Scientist: The surface this nanobody covers is a helical face, with nearby loops and the N-terminal tail, of an HPt domain-containing protein from Puccinia striiformis.

The target is: MSLWKVSKRQTESDHNPLSFVALQVLDTVVLTGLVQKFGESRLEEFIEGYRTRSINTIRAMEELLGDLERLAAEAKYLRGWAARLGATRVHALCTQIMVQSRSNPLNHEQDQIGAKVMLLYRQNARANQLLQQVLASRRGQ

The starting nanobody is: QLQLVESGGGLVQAGGSMRLSCAASRNLGYGTLGWHRQAPGKQRELVAKIEFWNAFMADSVKGRFTISRDNTKNTVYLQMNSLKVEDTAVYYCAKKRFNDGEEYWGQGTQVTVSS

Folding the sequences together gives this model.
Amino acid sequence: MSLWKVSKRQTESDHNPLSFVALQVLDTVVLTGLVQKFGESRLEEFIEGYRTRSINTIRAMEELLGDLERLAAEAKYLRGWAARLGATRVHALCTQIMVQSRSNPLNHEQDQIGAKVMLLYRQNARANQLLQQVLASRRGQ
Amino acid sequence: QLQLVESGGGLVQAGGSMRLSCAASRNLGYGTLGWHRQAPGKQRELVAKIEFWNAFMADSVKGRFTISRDNTKNTVYLQMNSLKVEDTAVYYCAKKRFNDGEEYWGQGTQVTVSS
């Protein structure tokens, strides 16, 4: 039982329903291209590198309340890794955070940035889960 | 290492008011901030939380308690009005990261409401 629940679940839909929901979580064509270019063993290296970097970057972003220059820099860094691995929802959310952070946002717009960082965490967790499934399936499962 | 220290508890008469403060050792961040309480013989329960600037209050305190934050002082507050004997508990300040769900808890402060 979660100590943090107040009411029934439904409240985690902090959605921007049009900007990233239509995107697939992971574009596996990008991953096929990585294997073709660099080989199967490098795919595992890229996926584990992405997992570590993405988790650490989002952890840092969670602590950058009000530090918009650093927040934009972290989002830009993760966006590059997301593009390499085909994490299209992560890429889109990073772009939104970068644009909002650099637009001199008003106080209420900064609340929206925080919500996007939480959505970024959620979508990155899904991307990493799928990336691990890709590794498992390529080992002959 | 985030540290949370509660203050402001004590004895108050029913119908009275009290404000609890929770000083954080660094930036409060974007994660979930909250106040929980544990009355004698009961399970710890959520009283109020702030999740991306949205405040959520337990039904038992809605309309009487208000949670707020001051980011420049790295402090979270619980304003308690119209206190009832049933509000007697140890009150804990807490933070939950949305990244992996790590939780940070204060030591708690006693609130005692006398009739």

Colleague: Every verdict on binding here, like every structure, comes from computation rather than experiment. Numbering runs sequentially along each chain, not by an antibody scheme. Each mutant is compared with the parent sequence, the best design so far, and only an improvement is carried forward.

Scientist: Would K96S, in CDR3, bind better or worse than the parent sequence?

Colleague: Far worse, by prediction. K96 lies against target W4, and the mutant has no reliable placement. Serine is probably too short to cover that ring.

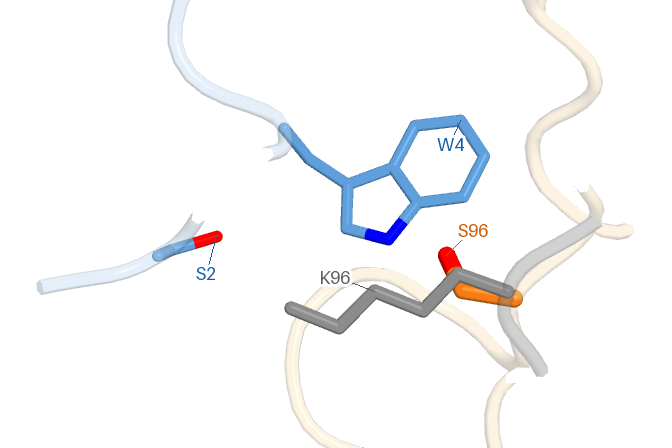
K96S is shown with the old side chain gray, the new one orange, and target S2 and W4 blue. In every panel, a dashed line is a polar contact in that particular model; the description keeps to bonds found in a majority of the models.

Scientist: Is F52S with F98L a gain, a loss or neutral?

Colleague: A large predicted loss. F52 in CDR2 covers target G114, A115 and M118, while F98 in CDR3 meets target E62, V117, M118 and Y121. Both rings go and no dependable complex emerges, so neither edit can be singled out.

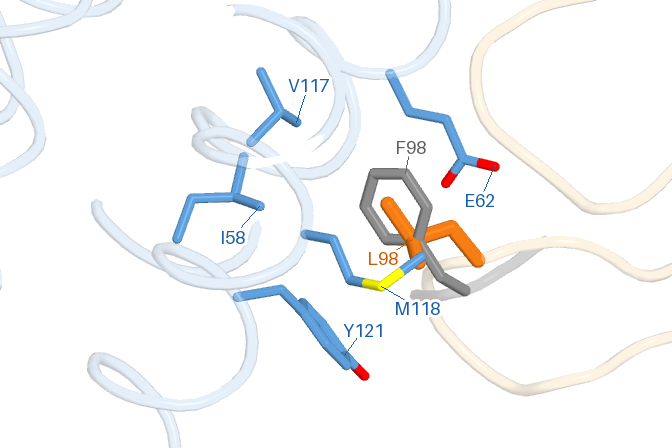
F98L is shown with target I58, E62, V117, M118 and Y121.

Scientist: How does E103V affect recognition of the target?

Colleague: Predicted recognition suffers. E103 in CDR3 hydrogen-bonds to target W4. The mutant's placement is uncertain, but valine's side chain cannot make that bond, which may explain the drop.

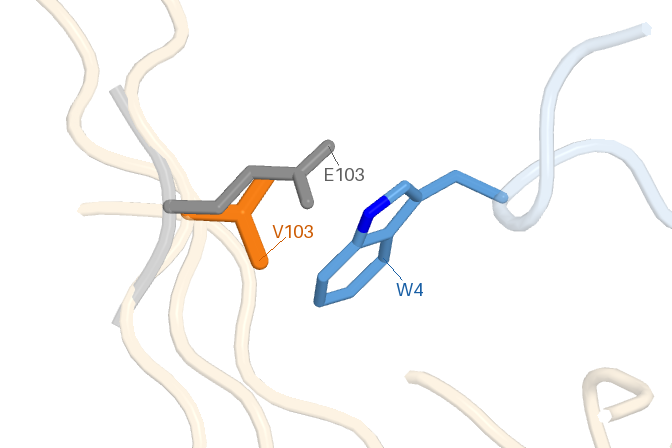
E103V is overlaid on the parent's pose beside target W4.

Scientist: Which way does binding move with N27M?

Colleague: Sharply downward, as modelled. N27 in CDR1 rests on target L65. Methionine might seem a natural partner for leucine, but the mutant has no trustworthy pose, and the contacts don't explain why.

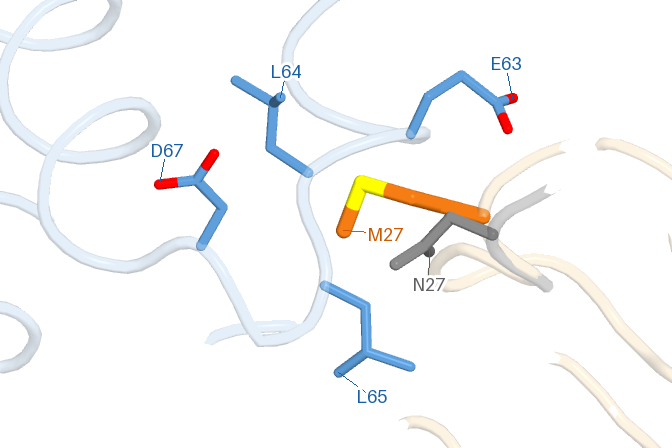
N27M is shown with target E63, L64, L65 and D67.

Scientist: Does Y30V with F52N improve the fit?

Colleague: No, predicted binding worsens greatly. Y30 in CDR1 makes a backbone hydrogen bond with target E62 and touches L65 and G114, beside the patch under binder F52. The mutant cannot be placed with confidence, perhaps because together the edits remove too much aromatic surface.

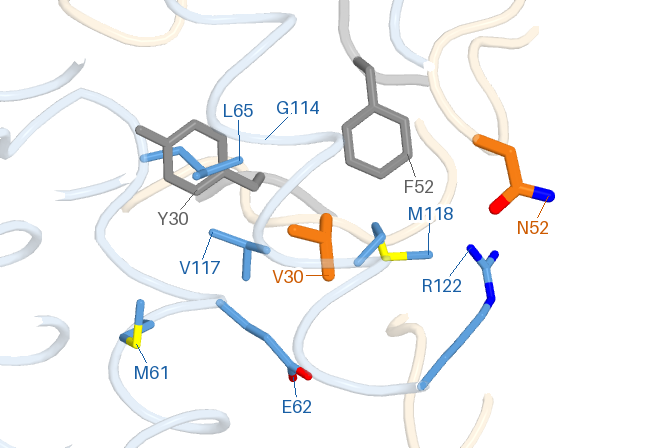
Y30V and F52N are shown with target E62, L65, G114, V117 and M118.

Scientist: Would G29L with A58K bind better or worse?

Colleague: Worse, in the prediction, with no settled pose. G29 in CDR1 only grazes target E62, E63 and L65, and A58 in CDR2 only brushes target V6. Such faint contacts leave the cause open.

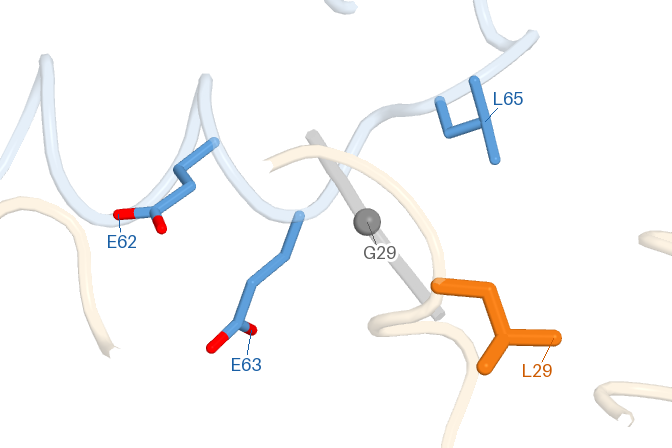
G29L is overlaid on the parent's pose near target E62, E63 and L65.

Scientist: How would you label G29L with K49L?

Colleague: A computed loss, again without a reliable pose. K49 in CDR2 touches target V6 and hydrogen-bonds to the backbone of W4. Leucine's side chain cannot donate that bond, though G29L could also be responsible.

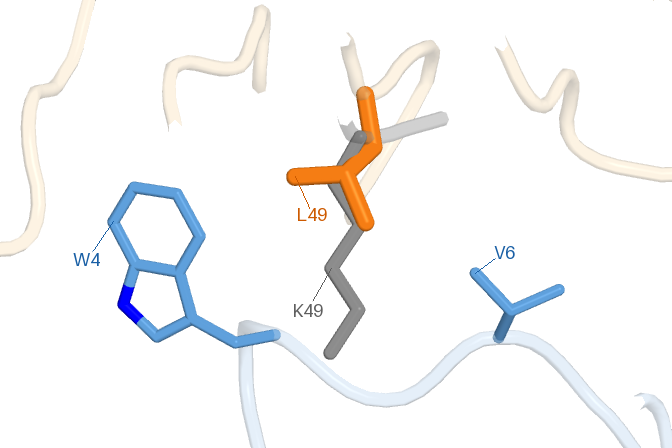
K49L is shown with target W4 and V6.

Scientist: What does E51Q do to recognition?

Colleague: Predicted recognition improves greatly, and this mutant becomes the parent sequence. E51 in CDR2 has no steady target contact, whereas Q51 lies against target M118, although binder W53 leaves target L65. A neutral amide is probably easier than a charged carboxylate to bury beside methionine.

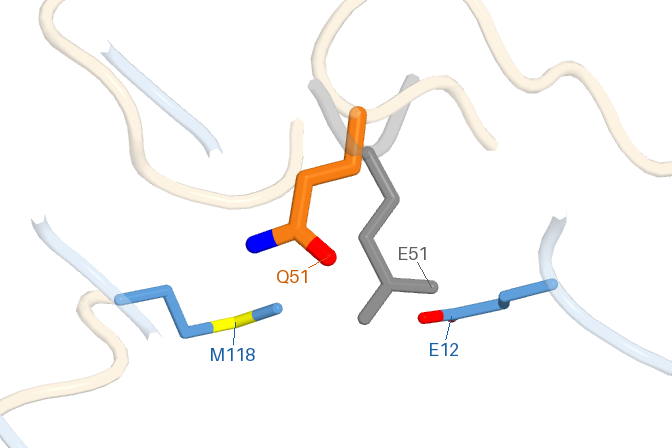
E51Q is shown with target E12 and M118.

Scientist: Where does binding go with F56D and F98L?

Colleague: Steeply down, by prediction. In this parent, F56 in CDR2 lies along target Q10, T11 and E12, while aspartate only hydrogen-bonds to Q10. Binder L98 keeps phenylalanine's partners, but binder F52 loses target A115 and M118. Either edit might loosen the packing.

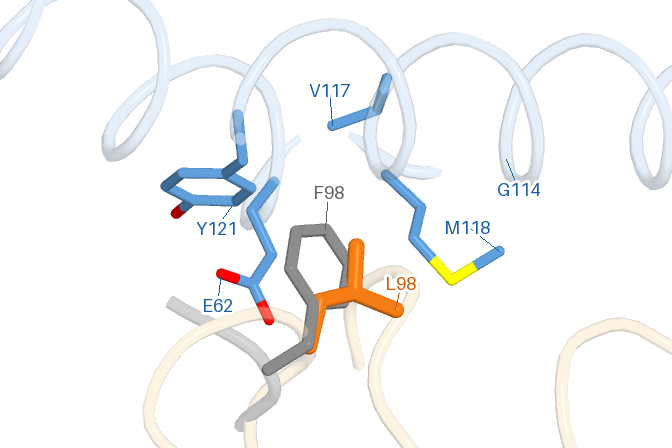
F98L is shown with target E62, G114, V117, M118 and Y121.

Scientist: Does F98V improve complementarity?

Colleague: No, modelled binding is much worse, and no convincing complex forms. Short, branched valine probably cannot fill the space that phenylalanine occupies against target V117, M118 and Y121.

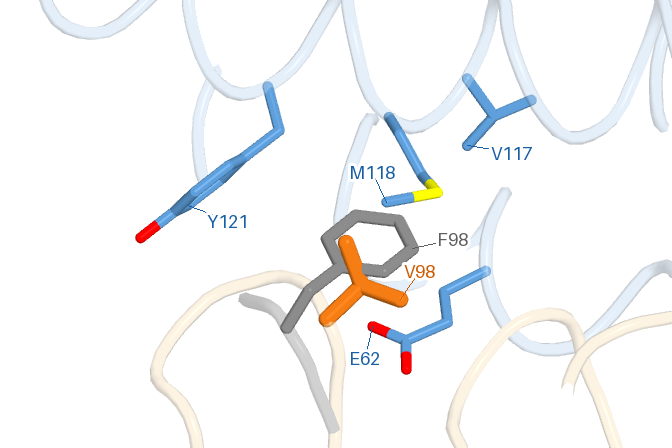
F98V is shown with target E62, V117, M118 and Y121.

Scientist: Would W53H with N99L bind better or worse than the parent sequence?

Colleague: It is expected to bind worse. W53 in CDR2 covers target D111, Q112 and A115; histidine keeps only D111, adding a hydrogen bond. In CDR3, L99 retains asparagine's packing but loses its side-chain hydrogen bonds to target I58 and E62. Either loss could matter.

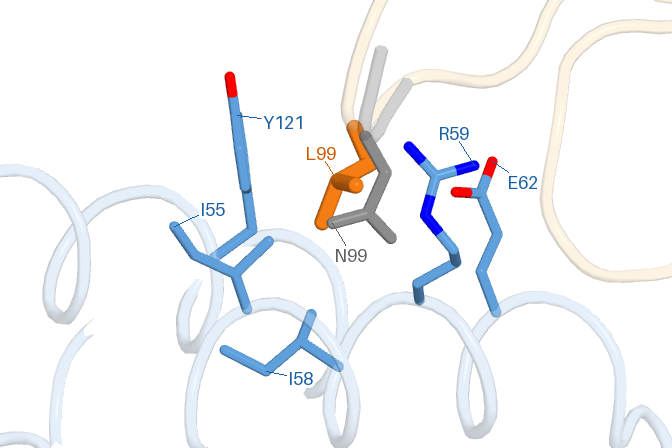
N99L is shown with target I55, I58, R59, E62 and Y121.

Scientist: Gain, loss or neutral for Y30I?

Colleague: A large computed loss. Isoleucine picks up target M118 and Y121 but gives up L64, L71 and the backbone bond to E62. Binder K95 also loses its salt bridge to target E63. Branching close to the backbone may shift how CDR1 sits.

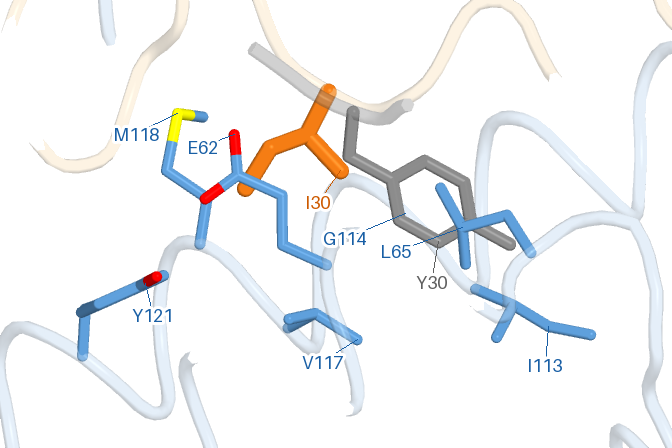
Y30I is shown with target E62, L65, G114, M118 and Y121.

Scientist: How does F98L alone affect recognition?

Colleague: Predicted recognition suffers badly, and the binder's position becomes uncertain. So this edit is enough for a large drop by itself. Leucine is hydrophobic too, which suggests that the site beside target Y121 prefers a broad, flat ring.

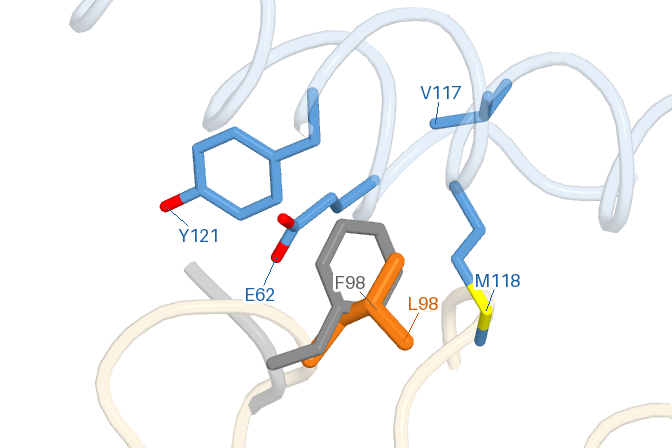
F98L is shown with target E62, V117, M118 and Y121.

Scientist: Which direction does binding take with R97T and F98Y?

Colleague: Far downward, as computed, with no dependable pose. R97 in CDR3 forms a salt bridge with target E63, which threonine cannot replace, and tyrosine brings a hydroxyl to the largely nonpolar site of binder F98. This mutant cannot separate the two effects.

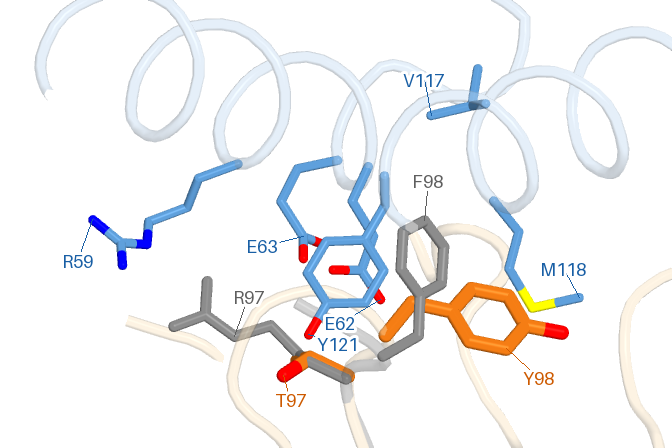
R97T and F98Y are overlaid on the parent's pose with target R59, E62, E63, V117, M118 and Y121.

Scientist: Does F52L with W53S improve the fit?

Colleague: Yes, predicted binding improves, and both edits enter the parent sequence. Binder L52 keeps target G114 and A115 but lets go of M118, while S53 trades tryptophan's packing for a hydrogen bond to target D111. Binder Y30 gains target V117. A less bulky CDR2 may seat better, though neither edit earns the credit alone.

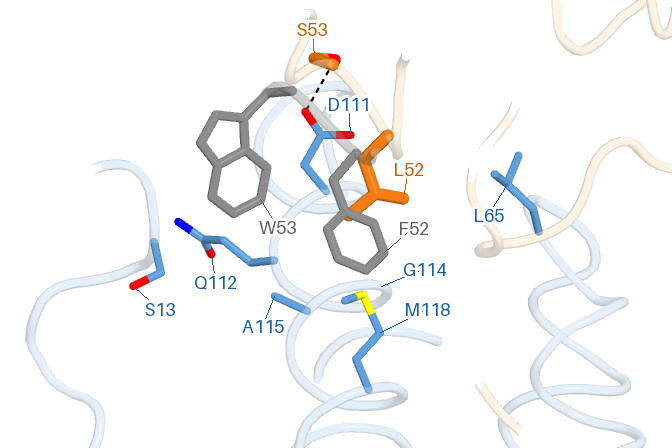
F52L and W53S are shown with target D111, Q112, G114, A115 and M118.

Scientist: Would R97H bind better or worse?

Colleague: Far worse, by prediction. Histidine hydrogen-bonds to target E62, but arginine's salt bridge to E63 disappears, as does the one from binder K95. A long, positive side chain seems valuable at this acidic patch, even with target R59 close by.

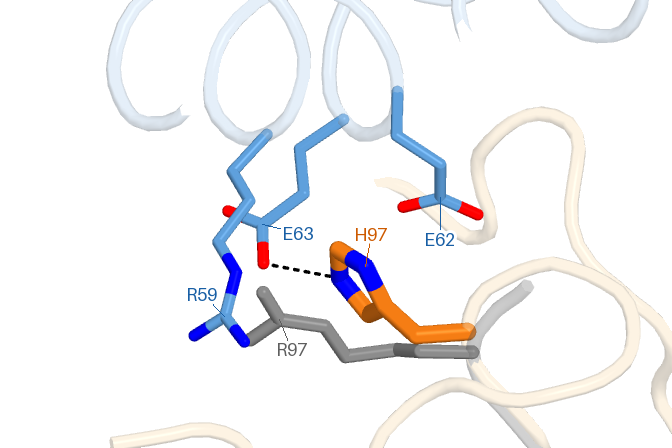
R97H is shown with target R59, E62 and E63.

Scientist: What label does F98Y get by itself?

Colleague: A large predicted loss. Tyrosine keeps target M118 and Y121 and hydrogen-bonds to R122, but no longer packs against E62 or V117. Binder Y30 also loses target L64 and L71. Accommodating the hydroxyl may pull the ring out of position.

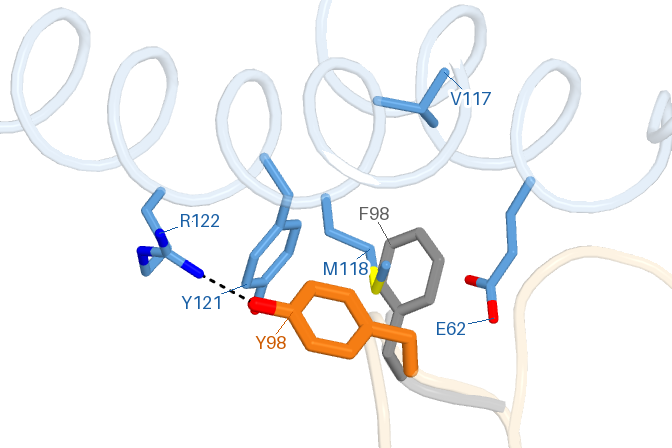
F98Y is shown with target E62, V117, M118, Y121 and R122.

Scientist: What happens to recognition with N99S?

Colleague: Modelled recognition improves, and the edit is kept. Serine holds on to target R59 and Y121 and bonds to E62 through both backbone and side chain. It gives up target I58 and the backbone bond to Y121. A smaller polar residue may fit more easily, but the contacts alone don't explain the gain.

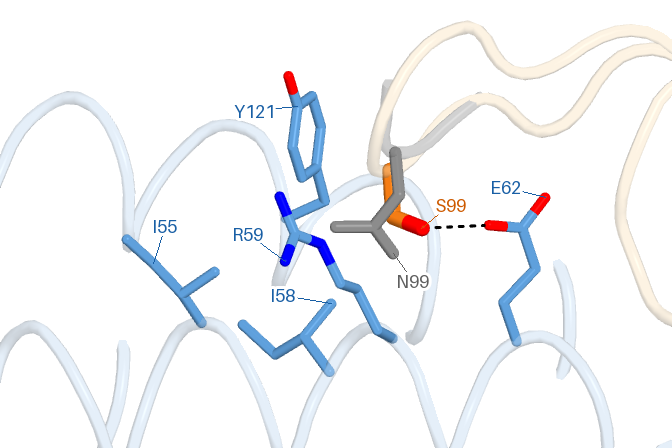
N99S is shown with target I55, I58, R59, E62 and Y121.

Scientist: Which design comes out best overall?

Colleague: The one carrying E51Q, F52L, W53S and N99S. It is predicted to bind far better than the start, with a confidently modelled interface.

Its sequence is: QLQLVESGGGLVQAGGSMRLSCAASRNLGYGTLGWHRQAPGKQRELVAKIQLSNAFMADSVKGRFTISRDNTKNTVYLQMNSLKVEDTAVYYCAKKRFSDGEEYWGQGTQVTVSS

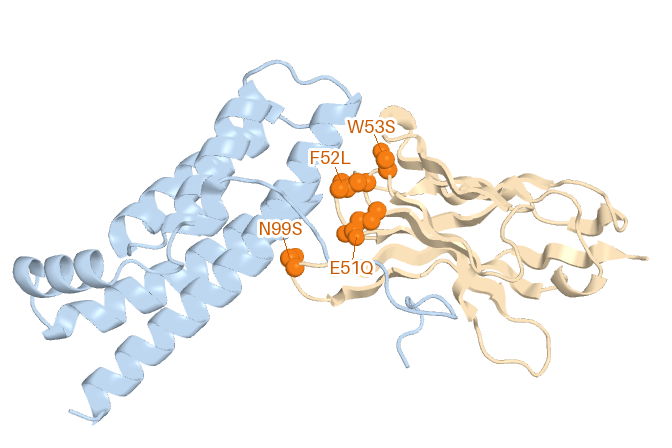
The whole final complex is shown with the target pale blue, the binder pale orange, and side chains that differ from the start as orange spheres.

Scientist: So what does this target want from a binder?

Colleague: The predictions favor two aromatic anchors on the binder: Y30 against target L65 and G114, and F98 against target V117, M118 and Y121. Both also hydrogen-bond to target E62 through their backbones. Nearby, they favor a long cation at binder position 97 to pair with target E63, and a small polar residue at 99. In CDR2 they favor neutral glutamine at 51 beside target M118, and leucine at 52 together with serine at 53, which bonds to target D111. They also favor keeping binder N27 on target L65, and binder K96 and E103 around target W4.

The predictions argue against leucine, valine or even tyrosine at binder position 98, isoleucine at 30, histidine at 97 and methionine at 27, and against stripping contacts from target W4. Binder G29, K49, F56 and A58 change only in paired edits, so the case for keeping each is less certain.